Mutations in a helical minibinder modelled against a LuxR family regulator

A lone tyrosine was the only aromatic residue at the site studied here, a surface of helices and loops that was rich in arginine. The site belonged to a LuxR family transcriptional regulator from Burkholderiales, and the binder was a 68-residue minibinder. All structures and binding effects described here were predicted by a model, and experiments might show otherwise.

Target sequence: MNVLMVDDHVMFLQGIKNLLSVLVPELRVETAGDIAHAAQLVQATDFDLVLLDWHLNATDGAESIRLLRETGCTARVVVLSGETSAALIRQSVELGAAGFIPKMYSSEMMVAALRHVLAGRIFLPSETSQAHWEEVAPAVDPRVAGLTARQMDVYRAAARGLPNKLIARQLNIAESTVKAHLTAVYGALGVRNRTEAAYQASREGLRID

Starting binder sequence: NSSAEIEEELEEIFARMEKEMYDVLDDLVDESPELGLSEKDLEEISEDMGRGFLAVRERSMEAARAAQ

The starting binder met the target with two helices. On the first, E18 lay against target residues N193, R194 and T195, Y22 and L25 covered target P163, and D26, V29 and D30 gathered around target K165. On the second, E43 and E47 formed salt bridges with target R160, while L54 and E58 rested on the target's tyrosine, Y199. Each round mutated the best design so far, called the baseline, and was compared with it.

Round 1 introduced K40R, and predicted binding was essentially unchanged. Neither lysine nor arginine at this position on the binder's second helix made a lasting contact with the target, and the exchange preserved the positive charge. The starting design remained the baseline.

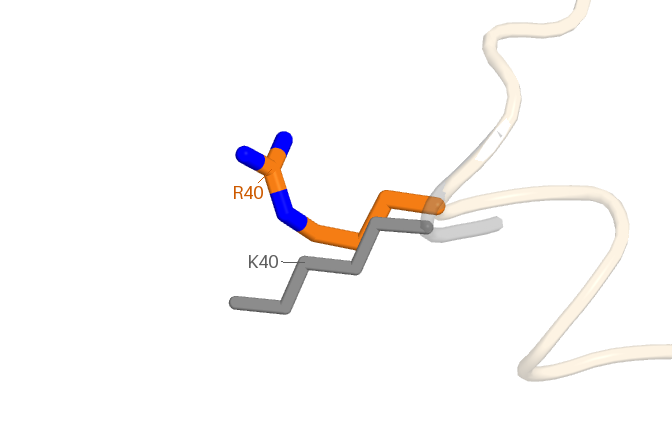
Binder mutation K40R, with the old side chain in gray and the new in orange; target residues, blue in the close-ups, were too distant to be drawn here. The close-ups each come from a single predicted structure, whose polar contacts are dashed; only those that persist from model to model count as bonds in the text.

In round 2, L42F made the design less likely to bind, by the model. L42, on the binder's second helix, had rested against target L166. The variant could not be placed reliably on the target, so its contacts were unknown. A rigid ring may have been too bulky for a spot that suited leucine, and the mutation was dropped.

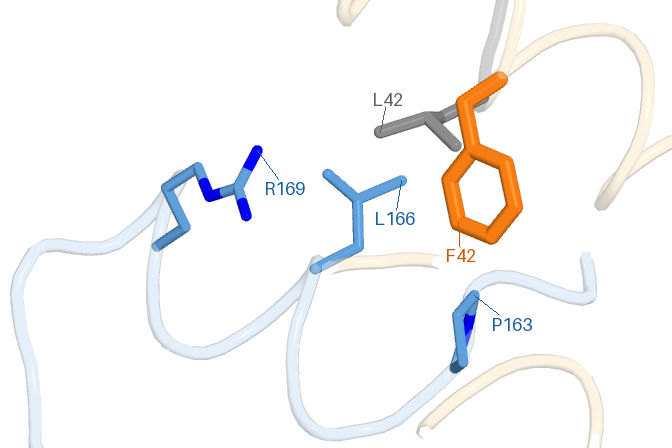
L42F near target P163, L166 and R169, with the variant superimposed on the earlier design's pose.

Round 3 combined A15V and L25Y on the first helix, and computed binding went down. Binder A15 had only grazed target N193, whereas L25 had sat against target P163. The model found no dependable arrangement for the new complex. Both mutations added bulk, so crowding was plausible, but neither could be blamed individually and neither was kept.

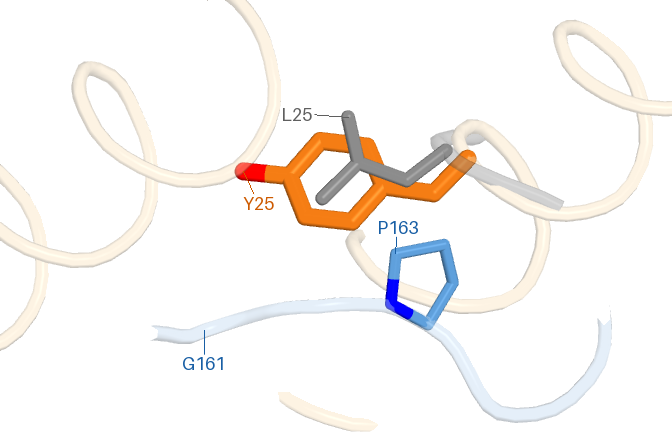
L25Y with target G161 and P163.

With G50F in round 4, the binder was predicted to bind much more tightly. The glycine on its second helix had made no stable contact, but the phenylalanine reached target G161, R194, T195 and A198. Elsewhere, binder E39 gained a contact with target Q170, and binder E58 a hydrogen bond to target Y199. The ring probably filled a hollow beside G161, which has no side chain, burying itself against backbone and the nonpolar parts of neighbouring residues. Replacing glycine may also have steadied the helix. This design became the baseline.

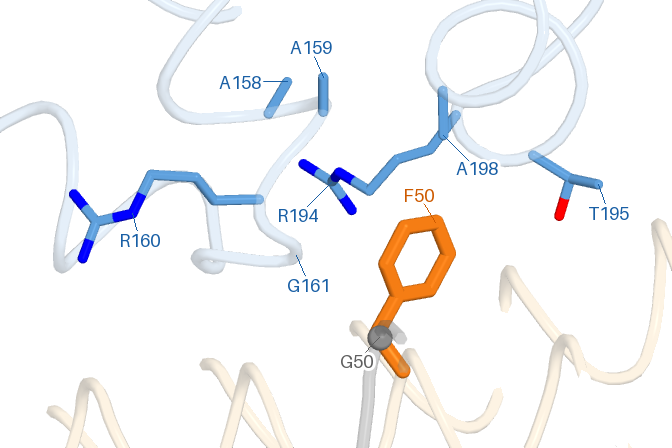
G50F among target A158, A159, R160, G161, R194, T195 and A198.

Round 5 tested A4E, which left predicted binding about where it was. The position lay near the start of the binder's first helix, and neither side chain engaged the target consistently. The added charge apparently found no partner, and alanine was retained.

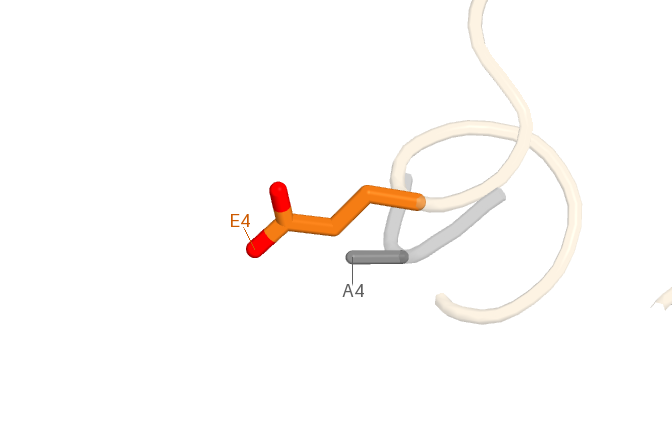
A4E, with the old binder overlaid on the new pose and no target residue near enough to draw.

Round 6 paired E11R with E39D, and computed binding hardly moved. On the first helix, binder E11 had been close to the like charge of target E196; arginine removed that pairing but formed no lasting contact. On the second, binder E39 had touched target L166 and Q170, while aspartate kept L166 and formed a salt bridge with target R169. The effects might have been small or might have cancelled, and the baseline stood.

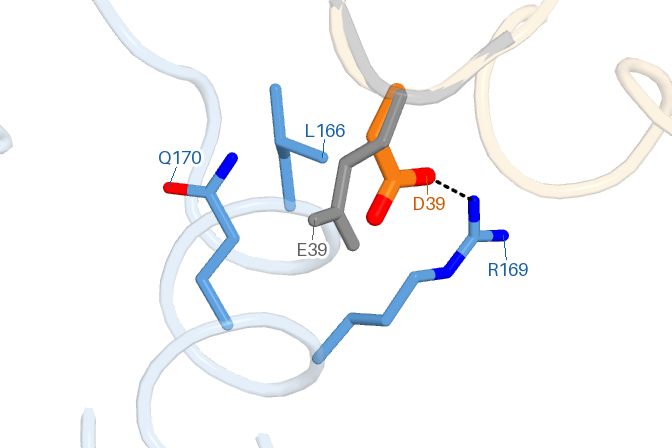
E39D with target L166, R169 and Q170, the old binder overlaid on the new pose.

In round 7, V29M and F53Y together greatly reduced predicted binding. Binder V29 had contacted target K165 and made a backbone hydrogen bond to target R169; methionine touched K165 and L166 without that bond. Binder residue 53 only brushed target T195 in either form. The binder shifted, and its E18 lost contact with target N193 and R194 as well as a hydrogen bond to the T195 backbone. This disturbance could have explained the decline, but could not be assigned to one mutation. Both were discarded.

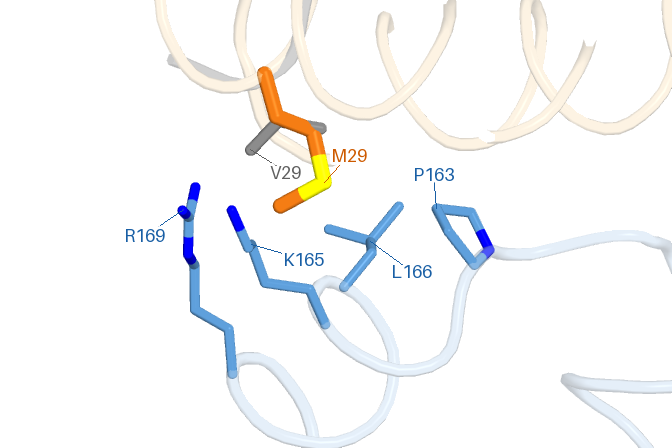
V29M with target P163, K165, L166 and R169, the old binder overlaid on the new pose.

After Y22M in round 8, the design was about as likely to bind as before, by the model. Methionine preserved this first-helix position's contacts with target G161, P163 and R194, but gave up the hydrogen bond to the G161 backbone. Binder E39 also parted from target L166, and binder F50 from target T195. Covering the loop seemed to matter more than the tyrosine's hydrogen bond, although with no gain the baseline kept Y22.

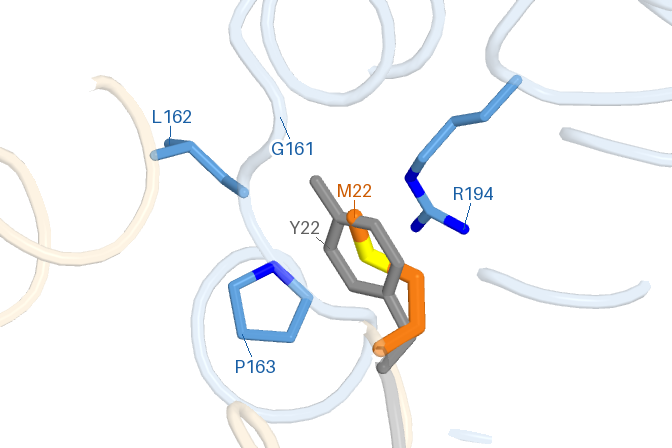
Y22M with target G161, L162, P163 and R194, the old binder overlaid on the new pose.

Round 9 made R65A, and the binder was predicted to bind more weakly. Neither residue, late in the second helix, held a steady contact with the target. Farther away, binder D26 lost its hydrogen bond to the backbone of target N164, and binder E39 lost contact with target L166. The local contacts did not explain the result, and arginine stayed.

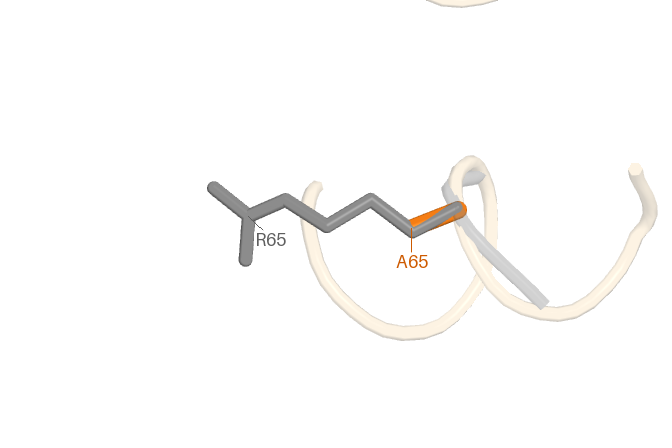
R65A, with the old binder overlaid on the new pose and no target residue within drawing range.

E58S, in round 10, lowered computed binding. The glutamate on the binder's second helix had both lain against target Y199 and hydrogen-bonded to it, whereas serine maintained neither interaction. The binder moved, and its E39 exchanged target L166 and Q170 for R169. Serine was probably too short to hold the tyrosine in this setting, and the baseline was left as it was.

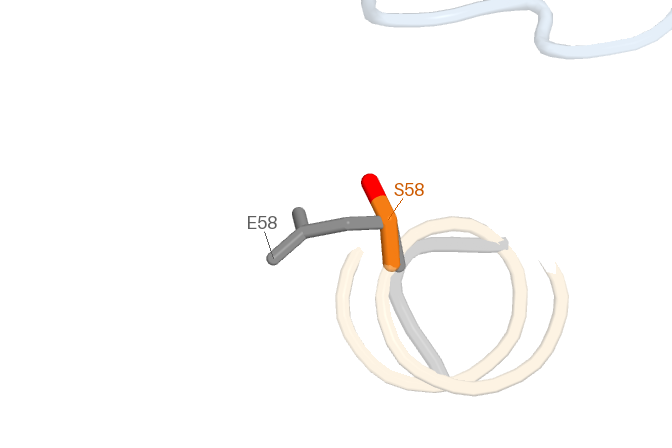
E58S, with the old binder overlaid on the new pose and no target residue close enough to show.

Round 11 introduced E39R, and predicted binding fell sharply. The binder's glutamate had rested on target L166 and Q170, but arginine only skimmed these residues and R169. Hydrogen bonds from binder D26 to the target N164 backbone and from binder E58 to target Y199 also disappeared. Repulsion from target R169 was a likely cause, consistent with the earlier tolerance of aspartate here. The mutation was rejected.

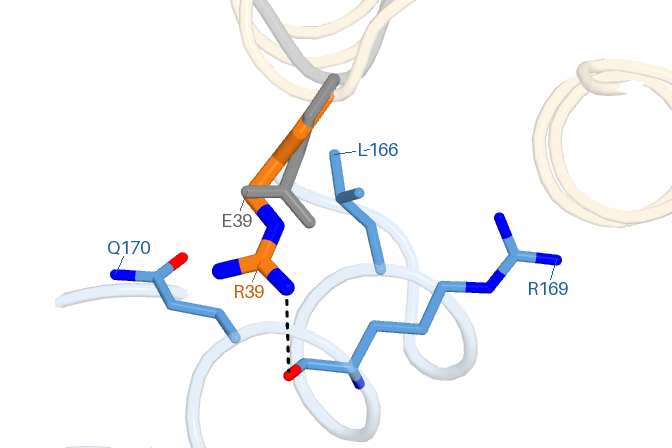
E39R beside target L166, R169 and Q170.

In round 12, E39Q with F53I made the design far less likely to bind, by the model. Glutamine made only glancing contact with target L166, R169 and Q170, and isoleucine, like the phenylalanine before it, scarcely reached target T195. Binder D26, V29 and E58 lost their hydrogen bonds to target N164, R169 and Y199, respectively. The result fitted a preference for negative charge at binder position 39, though F53I might also have contributed. Neither was carried forward.

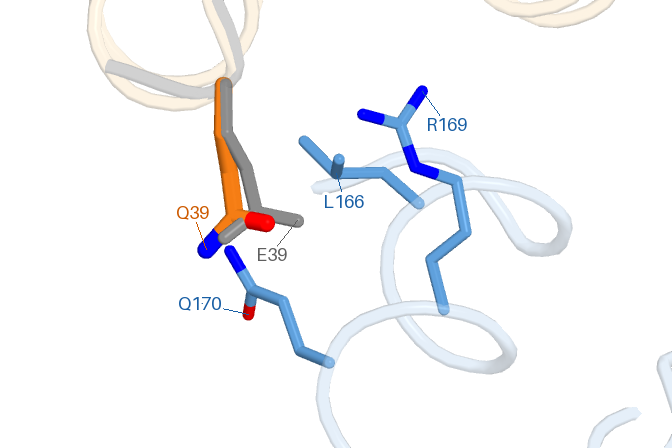
E39Q beside target L166, R169 and Q170.

Round 13 tested V29L alone, which reduced predicted binding. Leucine lay against target P163 and L166, in place of valine's contact with K165 and backbone hydrogen bond to R169. Nearby, binder D26 lost its hydrogen bonds to the backbone of target N164 and K165, and binder D30 no longer rested on K165. The longer side chain seemed to unseat this stretch of the first helix, as methionine may have done, so valine remained.

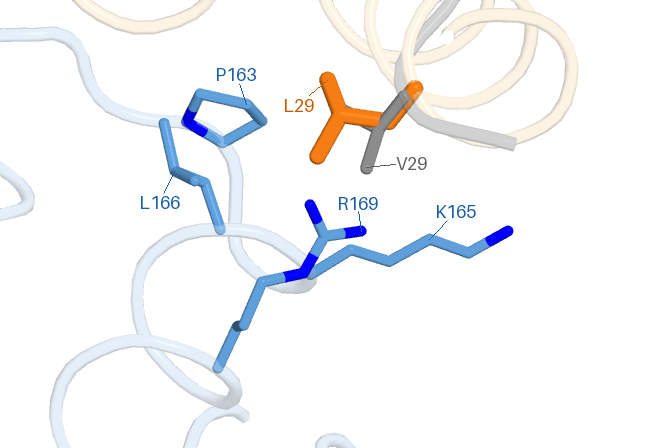
V29L with target P163, K165, L166 and R169, the old binder overlaid on the new pose.

Round 14 combined V29T and F50S, and computed binding dropped steeply. Threonine, similar in shape to valine, retained the interactions with target K165 and R169 and added L166. Serine only grazed target G161 and lost the ring's contacts with R194, T195 and A198. As the binder shifted, its S32 gained a hydrogen bond to target R169, its E18 lost one to the target R194 backbone, and its E39 left target L166. Removal of the ring was the likelier cause given round 4, although the mutations were not separated. Both were set aside.

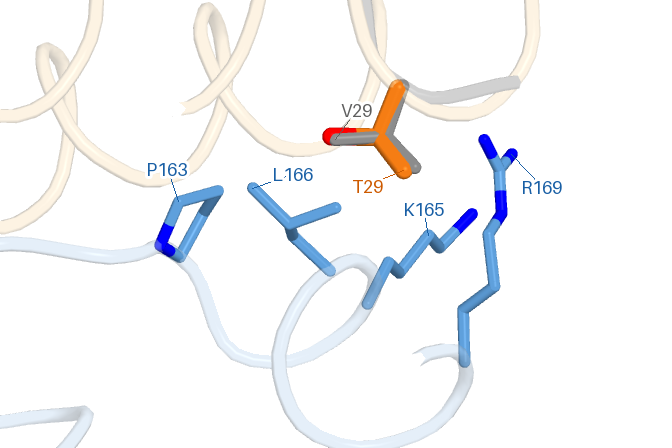
V29T with target P163, K165, L166 and R169, the old binder overlaid on the new pose.

In round 15, R57F and E58S together improved predicted binding. Binder R57 had touched target T195 and hydrogen-bonded to Y199; phenylalanine lay against both. Serine touched Y199 without the glutamate's hydrogen bond. Binder F53 settled onto target T195, binder L54 moved from T195 to A198, and binder Y22 gained a hydrogen bond to target R194 as E18 lost its hold on that residue. Because E58S alone had been unfavorable on the same baseline, the gain pointed to R57F, whose ring probably suited the tyrosine and the threonine's methyl group. Whether serine helped by making room was untested. The double mutant became the baseline.

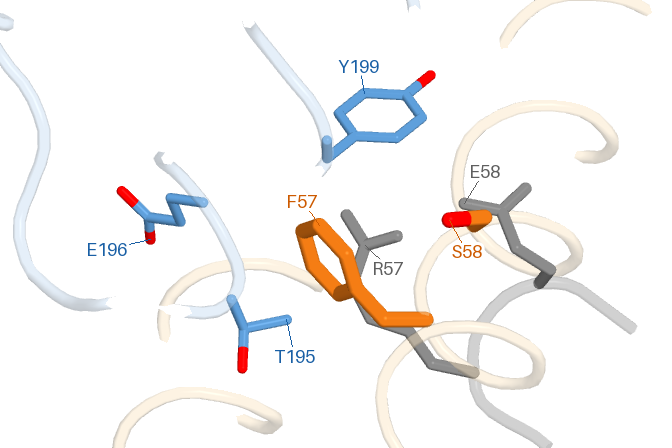
R57F and E58S with target T195, E196 and Y199.

Round 16 applied R65A to this baseline, and predicted binding was effectively unchanged. Binder R65 had by now come to lie against target R203, close to its like charge. Alanine made no stable contact, and binder E62 lost a hydrogen bond to target Y199. Relief of repulsion may have offset the lost contacts, a compensation not evident in round 9. The mutation was not adopted.

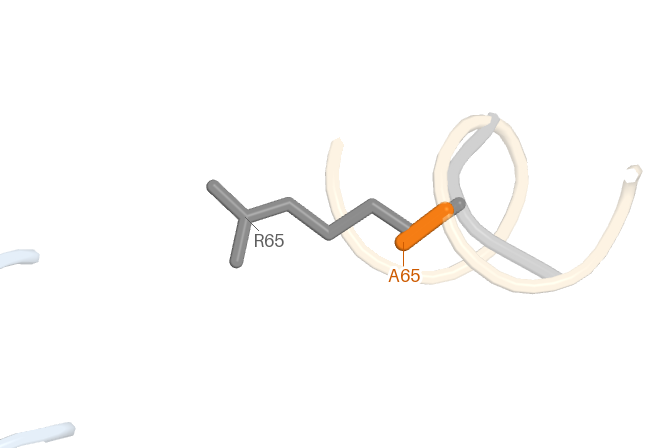
R65A, with the old binder overlaid on the new pose and no target residue near enough to appear.

Round 17 examined E39D by itself, and computed binding stayed about level. Aspartate kept the glutamate's contact with target L166 and added a salt bridge to target R169, while binder V29 also gained contact with L166. Either acid appeared adequate, perhaps because a surface salt bridge repays little more than the cost of displacing water. The baseline retained E39.

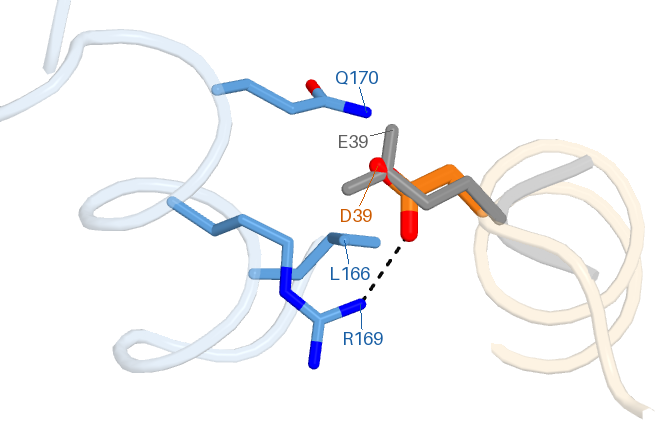
E39D beside target L166, R169 and Q170.

The best design overall was that of round 15, carrying G50F, R57F and E58S. It was predicted to bind much more tightly than the starting design, and its interface was modelled with confidence.

Final binder sequence: NSSAEIEEELEEIFARMEKEMYDVLDDLVDESPELGLSEKDLEEISEDMFRGFLAVFSRSMEAARAAQ

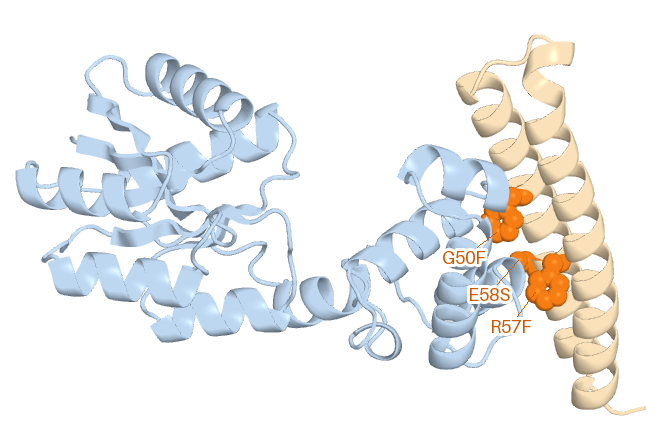
The whole final complex, with the target in pale blue, the binder in pale orange and the side chains that differ from the start as orange spheres.

Taken together, the predictions favored a binder that laid large nonpolar side chains along its second helix. Phenylalanine at position 50, against target G161, R194 and T195, gave the clearest gain. Another at position 57, tested alongside S58, joined L54 in covering target Y199. Around these, the model favored an acid of either length at binder position 39, near target R169. The final interface also retained salt bridges from binder E43 and E47 to target R160 and from binder D30 to target K165, with hydrogen bonds from E18 and D26 to the target backbone, although none of these binder positions was mutated.

Near target P163, K165 and L166, the predictions favored moderate size, with valine at binder position 29, leucine at 42 and, less certainly, leucine at 25. Either tyrosine or methionine served at position 22. The changes to avoid, by the model, were added bulk at positions 29 and 42, a positive charge at 39, a very small residue at 50, and shortening residue 58 to serine without the neighbouring ring to cover target Y199.